Side-chain changes in an antibody against the MiaB N-terminal domain

A lysine on one of the target's helices stood out at this site, with a tyrosine packed against it and aspartates pairing with its charge. The target was the MTTase N-terminal domain of tRNA-2-methylthio-N(6)-dimethylallyladenosine synthase (MiaB) from Christiangramia forsetii, and the binder was an antibody Fv. All structures and binding effects described here were computed, and none was measured.

Target sequence: RKLFIESYGCAMNFSDSEIVASILSKEGFNTTQNLEEADLVLVNTCSIREKAEQTVRKRLEKYNAVKRINPGMKVGVLGCMAERLKDKFLEEEKIVDLVVGPDAYKDLPNLINEVEE

Starting antibody: VH: QVQLVESGGGVVQPGRSLRLSCAASGFTFRFYNMHWVRQAPGKGLEWVALIQPLGGTKYYSDSVKGRFTISRDNSKNTLYLQLKSLRPDDTAVYYCVGTGTVYEEEIEDHWGQGTLVTVSS VL: DIQMTQSPSSLSASIGDRVTITCRASRHIYDDLNWYQHKPGRAPKLLIYEADDLQAGVPSRFSGSGSGTDFTFTISSLQPEDFATYYCQQTLSPPPAFGGGTKVDIK

Folding the sequences together gives this model.
């Protein structure tokens, strides 16, 4: 399975993305630089600024367009911004399959399996 | 202060090998996609290879695939390029490049000053 | 592999001129396109990412536009320090190919 992961914001988000990639590697995910082949796309953000939210929404629009050629692709939003805006993302961005805050990263394998069903 | 310093360039005969190194400082090296980009004399920029920070996935241009090997040592903050079976058209300045993900008003995009490889008989 | 066709290959312009450079991708690349400035003896410098986003510290006279396959880079009023070679690069998928470059010379 292929993982495309993007990190926005501070160095703490990059460290969290490193942890997430390690957890998912144990579950058979390999990272890819090619978005169009990804089985799972994760966007990790912790910025509360309006510009950062706009940037994430712009990326989500691109992922929606990519889903036309990869309809099995699942999209998740990670980070503290994801925790704060959980319901808003799930209601407003139909492409988003899961929203996971930092405290739940260890449960990611289970959460991803639930979404893939 | 971010620095990328390439080394290992020189003059070699066709068919020989070289190893380029890139020493990184001033940023957290292990978080970055690392690339090699080259420019032949009088020519434009040509991307050569990429190694991802997470999982270590590697990509090569068709022109070097099978002959060049990109690698990294995160404990030493060093990127490598092993050049084998060198040809005259591999003659170029080789740049070390570090890229990150998009951040608000800037992205991480860092370049070294390059090291010259000349392949001639 | 995605081919990037950049035009013109060179141009001559005077200080104060509006300069326009185009880049065409061989397939749809969304907004995954960078613009670089390269001066002899220096490392390339990123000016524009994601087709139209200005890198921090880059003057506002530089701009980018387009999506899909057709992209445009503009210098609204050419300054003496803008004489350089400019490259587009697709960033959608490996190999992240550069365009052939556009050399901007003084007239």
């Amino acid at each position: 399975r292929k993982l495309f992961i993007e990190s926005y914001g501070c160095a703490m988000n990059f460290s969290d993305s490193e942890i997430v990639a390690s957890i998912l590697s144990k579950e058979g995910f390999n990272t890819t630089q090619n978005l169009e082949e990804a089985d799972l796309v994760l966007v990790n953000t912790c910025s509360i600024r309006e510009k950062a939210e706009q940037t994430v929404r712009k990326r989500l629009e691109k992922y929606n367009a990519v889903k036309r050629i990869n309809p099995g692709m699942k999209v998740g939003v990670l980070g503290c911004m994801a925790e704060r805006l959980k319901d808003k993302f799930l209601e407003e961005e139909k492409i988003v399959d899961l929203v996971v805050g930092p405290d739940a990263y260890k449960d990611l394998p289970n959460l991803i399996n639930e979404v893939e069903e | 202060q971010v620095q990328l310093v390439e080394s290992g360039g020189g003059v070699v005969q066709p068919g020989r090998s070289l190893r380029l190194s890139c020493a990184a400082s001033g940023f957290t090296f292990r978080f970055y996609n690392m690339h090699w980009v080259r420019q032949a004399p009088g020519k434009g920029l040509e991307w050569v290879a990429l190694i991802q920070p997470l999982g270590g996935t590697k990509y090569y241009s068709d022109s070097v695939k099978g002959r060049f090997t990109i690698s990294r040592d995160n404990s030493k903050n060093t990127l490598y390029l092993q050049l084998k079976s060198l040809r005259p058209d591999d003659t170029a300045v080789y740049y070390c490049v570090g890229t990150g993900t998009v951040y608000e008003e800037e992205i991480e995009d860092h370049w070294g000053q390059g090291t010259l490889v000349t392949v001639s008989s | 592999d995605i081919q990037m066709t950049q035009s013109p290959s060179s141009l001559s312009a005077s200080i104060g001129d509006r300069v326009t450079i185009t880049c065409r991708a061989s397939r749809h690349i969304y907004d995954d396109l960078n613009w670089y400035q390269h001066k002899p003896g220096r490392a390339p410098k990123l000016l524009i990412y994601e087709a139209d986003d200005l890198q921090a510290g880059v003057p506002s006279r530089f701009s980018g536009s387009g999506s899909g396959t057709d992209f445009t880079f503009t210098i609204s009023s050419l300054q003496p320090e803008d004489f350089a070679t400019y490259y587009c690069q697709q960033t959608l998928s490996p190999p992240p190919a550069f365009g052939g470059g556009t050399k901007v010379d003084i007239k």

Residues are numbered sequentially along each chain, not by an antibody convention. The lysine was target Lys62, which faced the light chain along with Glu36, Lys58 and Arg59. The heavy chain covered the helix around target Glu18, the stretch from Thr31 to Gln33, and Arg49. Each variant was made from, and compared with, the best design so far, called the reference.

Aspartate in place of heavy-chain Glu104, in CDR-H3, was predicted to be tolerated. The glutamate had formed a salt bridge with target Arg49, hydrogen-bonded to Ser47 and packed against Ala52. The shorter acid preserved these interactions, apparently reaching far enough but adding nothing.

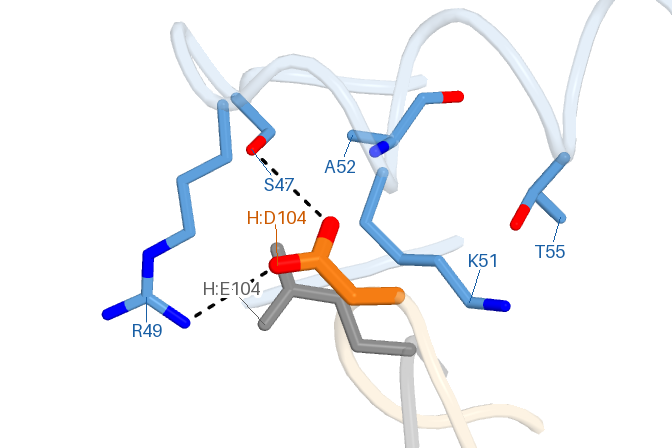
Aspartate in place of heavy-chain Glu104 near target Ser47, Arg49 and Ala52, with the old side chain gray, the new one orange and target residues blue. Each close-up shows one of several predicted models, with close polar atoms joined by dashes; the text goes by what most predictions agree on, which may be fewer bonds.

Phenylalanine in place of heavy-chain Glu104 also ranked level with the reference. The ring gave up the acid's contacts and only grazed target Gly9. Elsewhere, heavy-chain Tyr103 gained packing on target Cys10, and hydrogen bonds around Gln33 and Thr31 were rearranged. The Arg49 salt bridge therefore seemed dispensable, at least when other contacts could adjust.

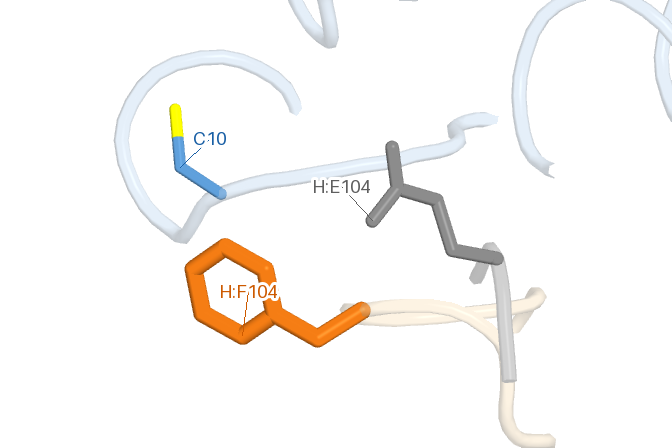
Phenylalanine in place of heavy-chain Glu104 near target Cys10, with the old binder laid onto the new pose.

With serine in place of heavy-chain Glu104, predicted binding was far weaker. The antibody could no longer be placed reliably on the target. Lost charge alone cannot explain this, since phenylalanine was uncharged too. The loop may need a side chain larger than serine, but the contacts did not settle the question.

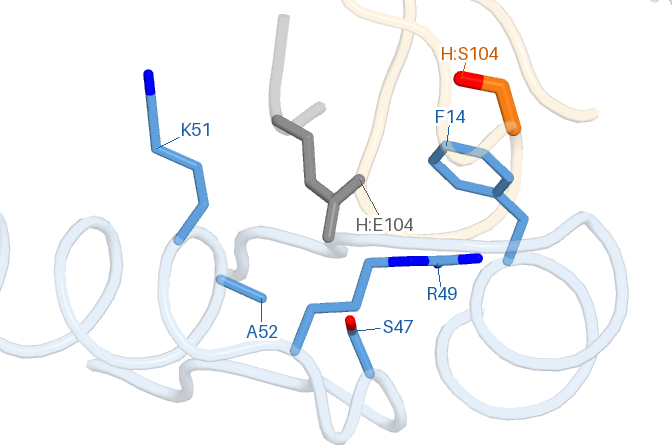
Serine in place of heavy-chain Glu104, laid onto the earlier pose near target Ser47, Arg49 and Ala52.

Methionine in place of heavy-chain Tyr59, in CDR-H2, underperformed in silico. The tyrosine had packed on target Gln33 and hydrogen-bonded to its backbone and to Thr32. Methionine, with neither ring nor hydroxyl, made no lasting contact, and nearby heavy-chain Gln52 lost its bonds to the same target residues. This polar stretch seemed to favor a flat side chain able to hydrogen-bond.

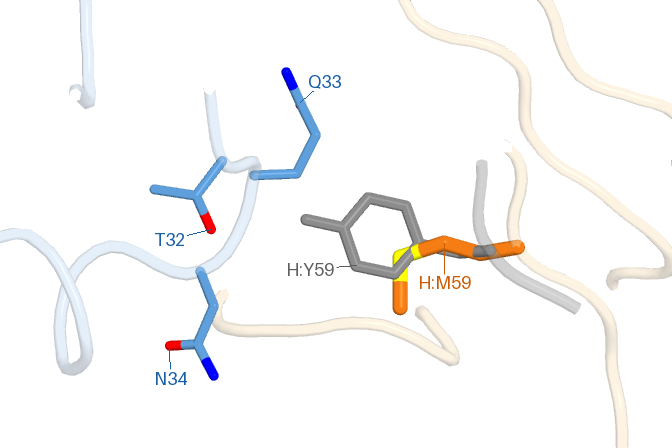
Methionine in place of heavy-chain Tyr59 beside target Thr32, Gln33 and Asn34.

Serine in place of light-chain Tyr30, in CDR-L1, was predicted to be severely damaging. The tyrosine had lain against target Glu36, Lys62, Ala65 and Val66 while hydrogen-bonding to Glu36, and the variant had no dependable binding pose. Serine retains a hydroxyl, but probably could neither reach as far nor cover that helical surface.

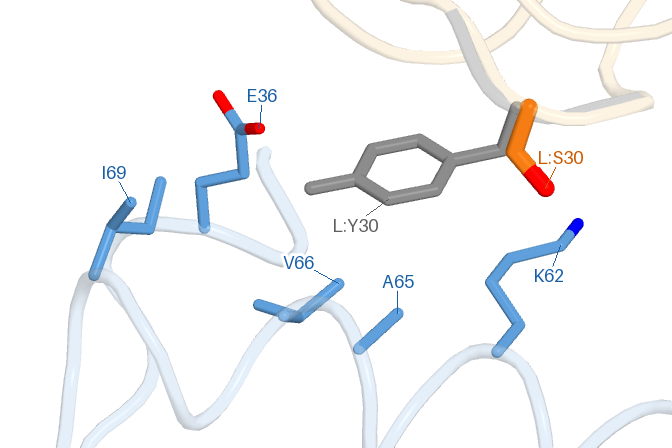
Serine in place of light-chain Tyr30, laid onto the earlier pose near target Glu36, Lys62, Ala65 and Val66.

A variant combining proline in place of heavy-chain Gly55 with arginine in place of light-chain Tyr30 ranked far lower. Its position on the target was again uncertain. The glycine had only brushed target Thr31, but proline restricts the backbone and might have distorted CDR-H2. Arginine removed the aromatic ring and introduced positive charge near target Lys62. Either change, or both, could have been responsible.

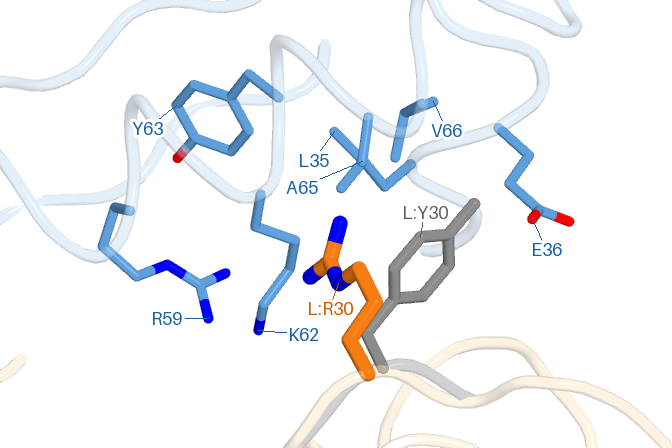
Arginine in place of light-chain Tyr30, laid onto the earlier pose near target Glu36, Lys62 and Val66.

Leucine in place of light-chain Arg27, in CDR-L1, was expected to give a much weaker binder. The arginine had formed a salt bridge with target Glu36, whereas leucine found no stable partner. New packing of heavy-chain Tyr103 on target Cys10 and Phe14 did not make up the difference, suggesting that a long, positive side chain beside Glu36 mattered.

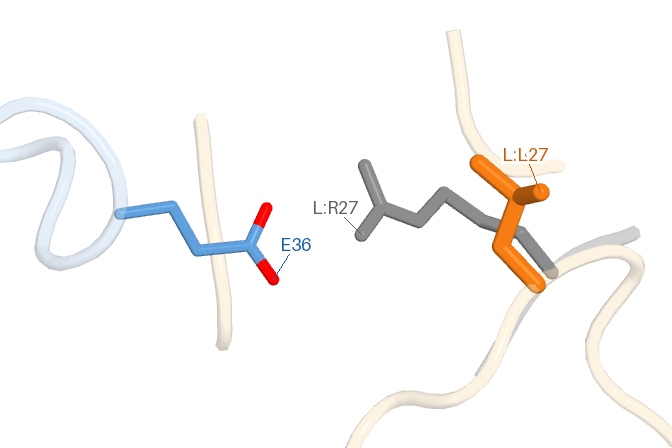
Leucine in place of light-chain Arg27 beside target Glu36.

Glutamate in place of heavy-chain Gln52, together with tyrosine in place of light-chain Pro96, outperformed the reference in silico. The CDR-H2 glutamate kept the glutamine's hydrogen bonds to target Thr31 and Gln33, but lost contact with Thr32 and packing on Thr31. The CDR-L3 tyrosine lightly touched Gln33, where proline had made no consistent contact. These contacts offered no clear explanation, and neither change was tested alone. Both were carried forward as the new reference.

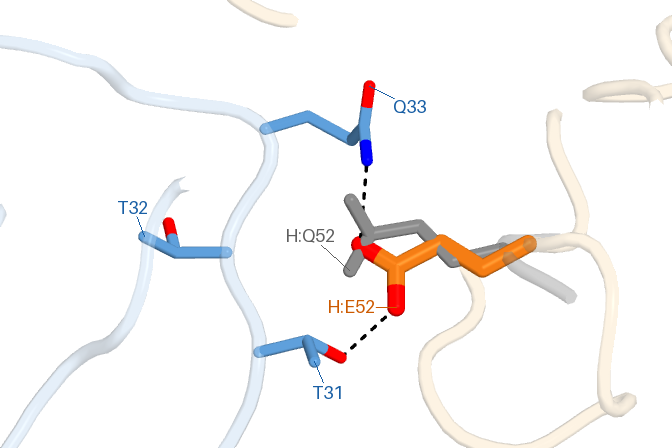
Glutamate in place of heavy-chain Gln52 beside target Thr31, Thr32 and Gln33.

Leucine in place of light-chain Asp31, in CDR-L1, left predicted binding essentially unchanged. In this reference the aspartate had only marginal contact with target Lys62, and leucine had none that persisted. Other light-chain acids faced the same basic patch, which may have made this one expendable.

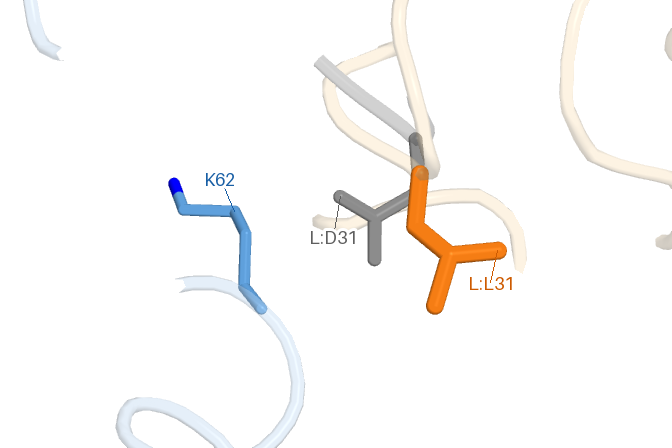
Leucine in place of light-chain Asp31 near target Lys62.

Glutamine in place of heavy-chain Gly55, in CDR-H2, was predicted to be advantageous. Glycine had offered no sustained contact, whereas glutamine hydrogen-bonded to the backbone of target Phe29 and Thr31 and to the Thr31 side chain, and packed on Asn30 and Thr31. An amide can both donate and accept hydrogen bonds, which suits the exposed edge of a strand. Heavy-chain Leu54 also gained packing on target Ala21, although heavy-chain Glu52 lost its hold on Gln33. The new strand contacts probably outweighed the losses, and this variant became the reference.

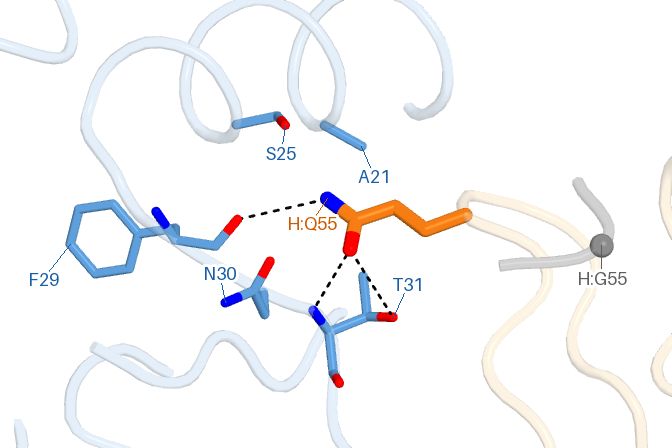
Glutamine in place of heavy-chain Gly55 near target Phe29, Asn30 and Thr31, with the old binder laid onto the new pose.

Serine in place of light-chain Asp32, in CDR-L1, ranked neither higher nor lower. A salt bridge and packing with target Lys62 gave way to a hydrogen bond with the same lysine. A neutral polar partner seemed sufficient with other acids still nearby.

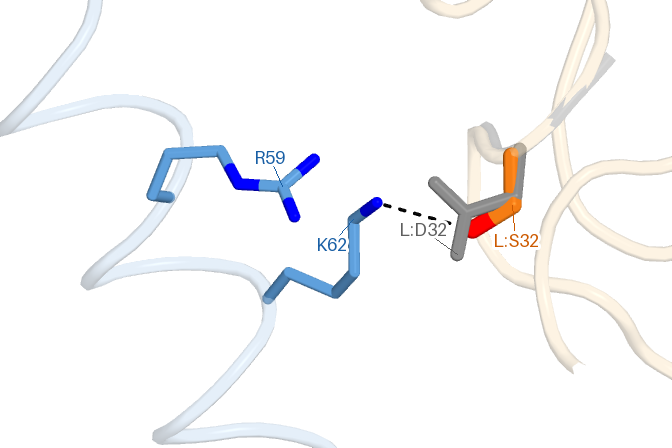
Serine in place of light-chain Asp32 near target Arg59 and Lys62.

Isoleucine in place of heavy-chain Thr28, in CDR-H1, made no appreciable difference in silico. Threonine had not engaged the target, and isoleucine just reached target Ala11, while heavy-chain Glu105 gained packing on Lys51. The added hydrophobic surface probably lay too far out to be usefully buried.

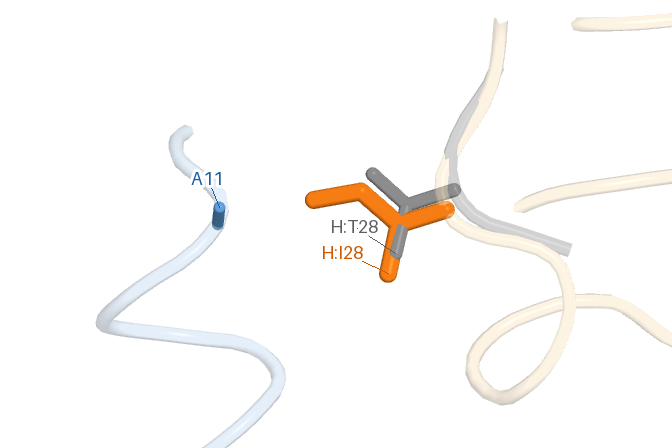
Isoleucine in place of heavy-chain Thr28 near target Ala11.

Proline in place of heavy-chain Tyr103, in CDR-H3, was predicted to be tolerated. Both residues merely skimmed target Gly9, so the ring apparently contributed little in this reference, and the loop accommodated a stiffer backbone.

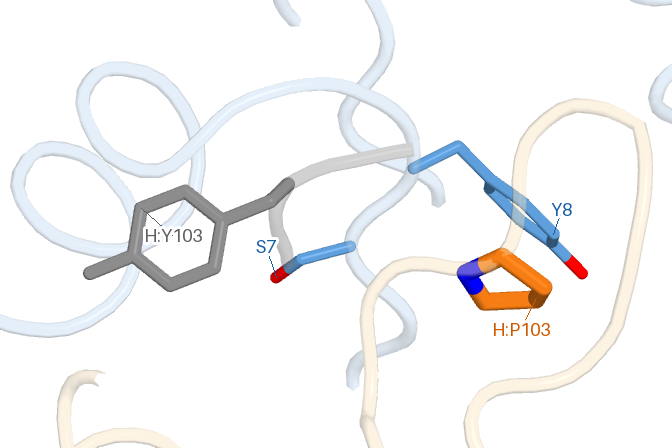
Proline in place of heavy-chain Tyr103 near target Ser7 and Tyr8, with the old binder laid onto the new pose.

With isoleucine in place of heavy-chain Leu50, in CDR-H2, predicted binding held steady. Both isomers packed on target Gln33. Heavy-chain Tyr59 and light-chain Tyr96 gained hydrogen bonds to target Thr32 and Gln33, respectively, while heavy-chain Gln55 lost one to Thr31, an exchange that seemed to balance out.

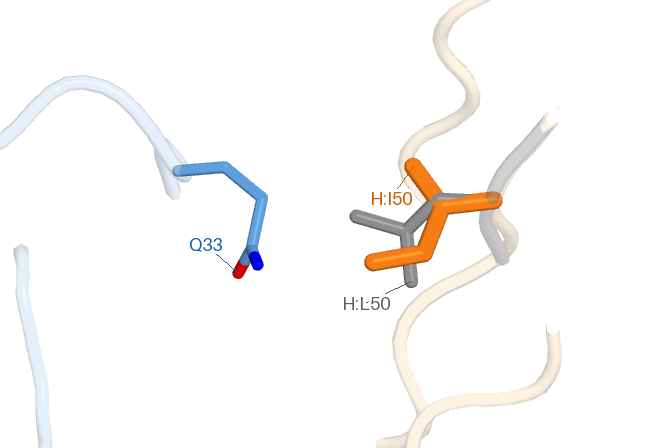
Isoleucine in place of heavy-chain Leu50 beside target Gln33.

The best design overall carried glutamate in place of heavy-chain Gln52, glutamine in place of heavy-chain Gly55 and tyrosine in place of light-chain Pro96. It ranked far higher than the starting antibody, and its interface was modelled with confidence.

Final antibody: VH: QVQLVESGGGVVQPGRSLRLSCAASGFTFRFYNMHWVRQAPGKGLEWVALIEPLQGTKYYSDSVKGRFTISRDNSKNTLYLQLKSLRPDDTAVYYCVGTGTVYEEEIEDHWGQGTLVTVSS VL: DIQMTQSPSSLSASIGDRVTITCRASRHIYDDLNWYQHKPGRAPKLLIYEADDLQAGVPSRFSGSGSGTDFTFTISSLQPEDFATYYCQQTLSPPYAFGGGTKVDIK

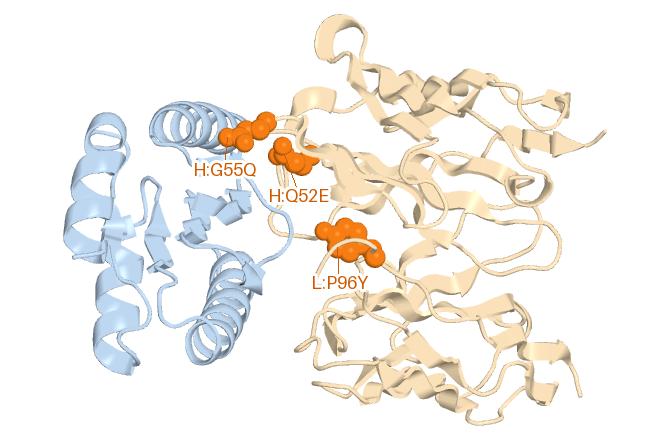
The final complex, with the target pale blue, the antibody pale orange and side chains that differ from the start as orange spheres.

Against this target, the predictions favored light-chain Arg27 and Tyr30 around target Glu36, the first supplying positive charge and the second a hydroxyl and a ring across the Lys62 helix. Along the target stretch from Phe29 to Gln33, they favored hydrogen-bonding side chains with reach, namely heavy-chain Gln55 and Tyr59. Heavy-chain Glu52 and light-chain Tyr96 were supported only as a pair. Light-chain acids complemented target Lys58, Arg59 and Lys62, although Asp31 and Asp32 could each be replaced singly. Heavy-chain positions 28, 50 and 103 accepted the changes tried without benefit. The predictions argued against serine at light-chain 30 or heavy-chain 104, leucine at light-chain 27, methionine at heavy-chain 59, and the combination of heavy-chain Pro55 with light-chain Arg30.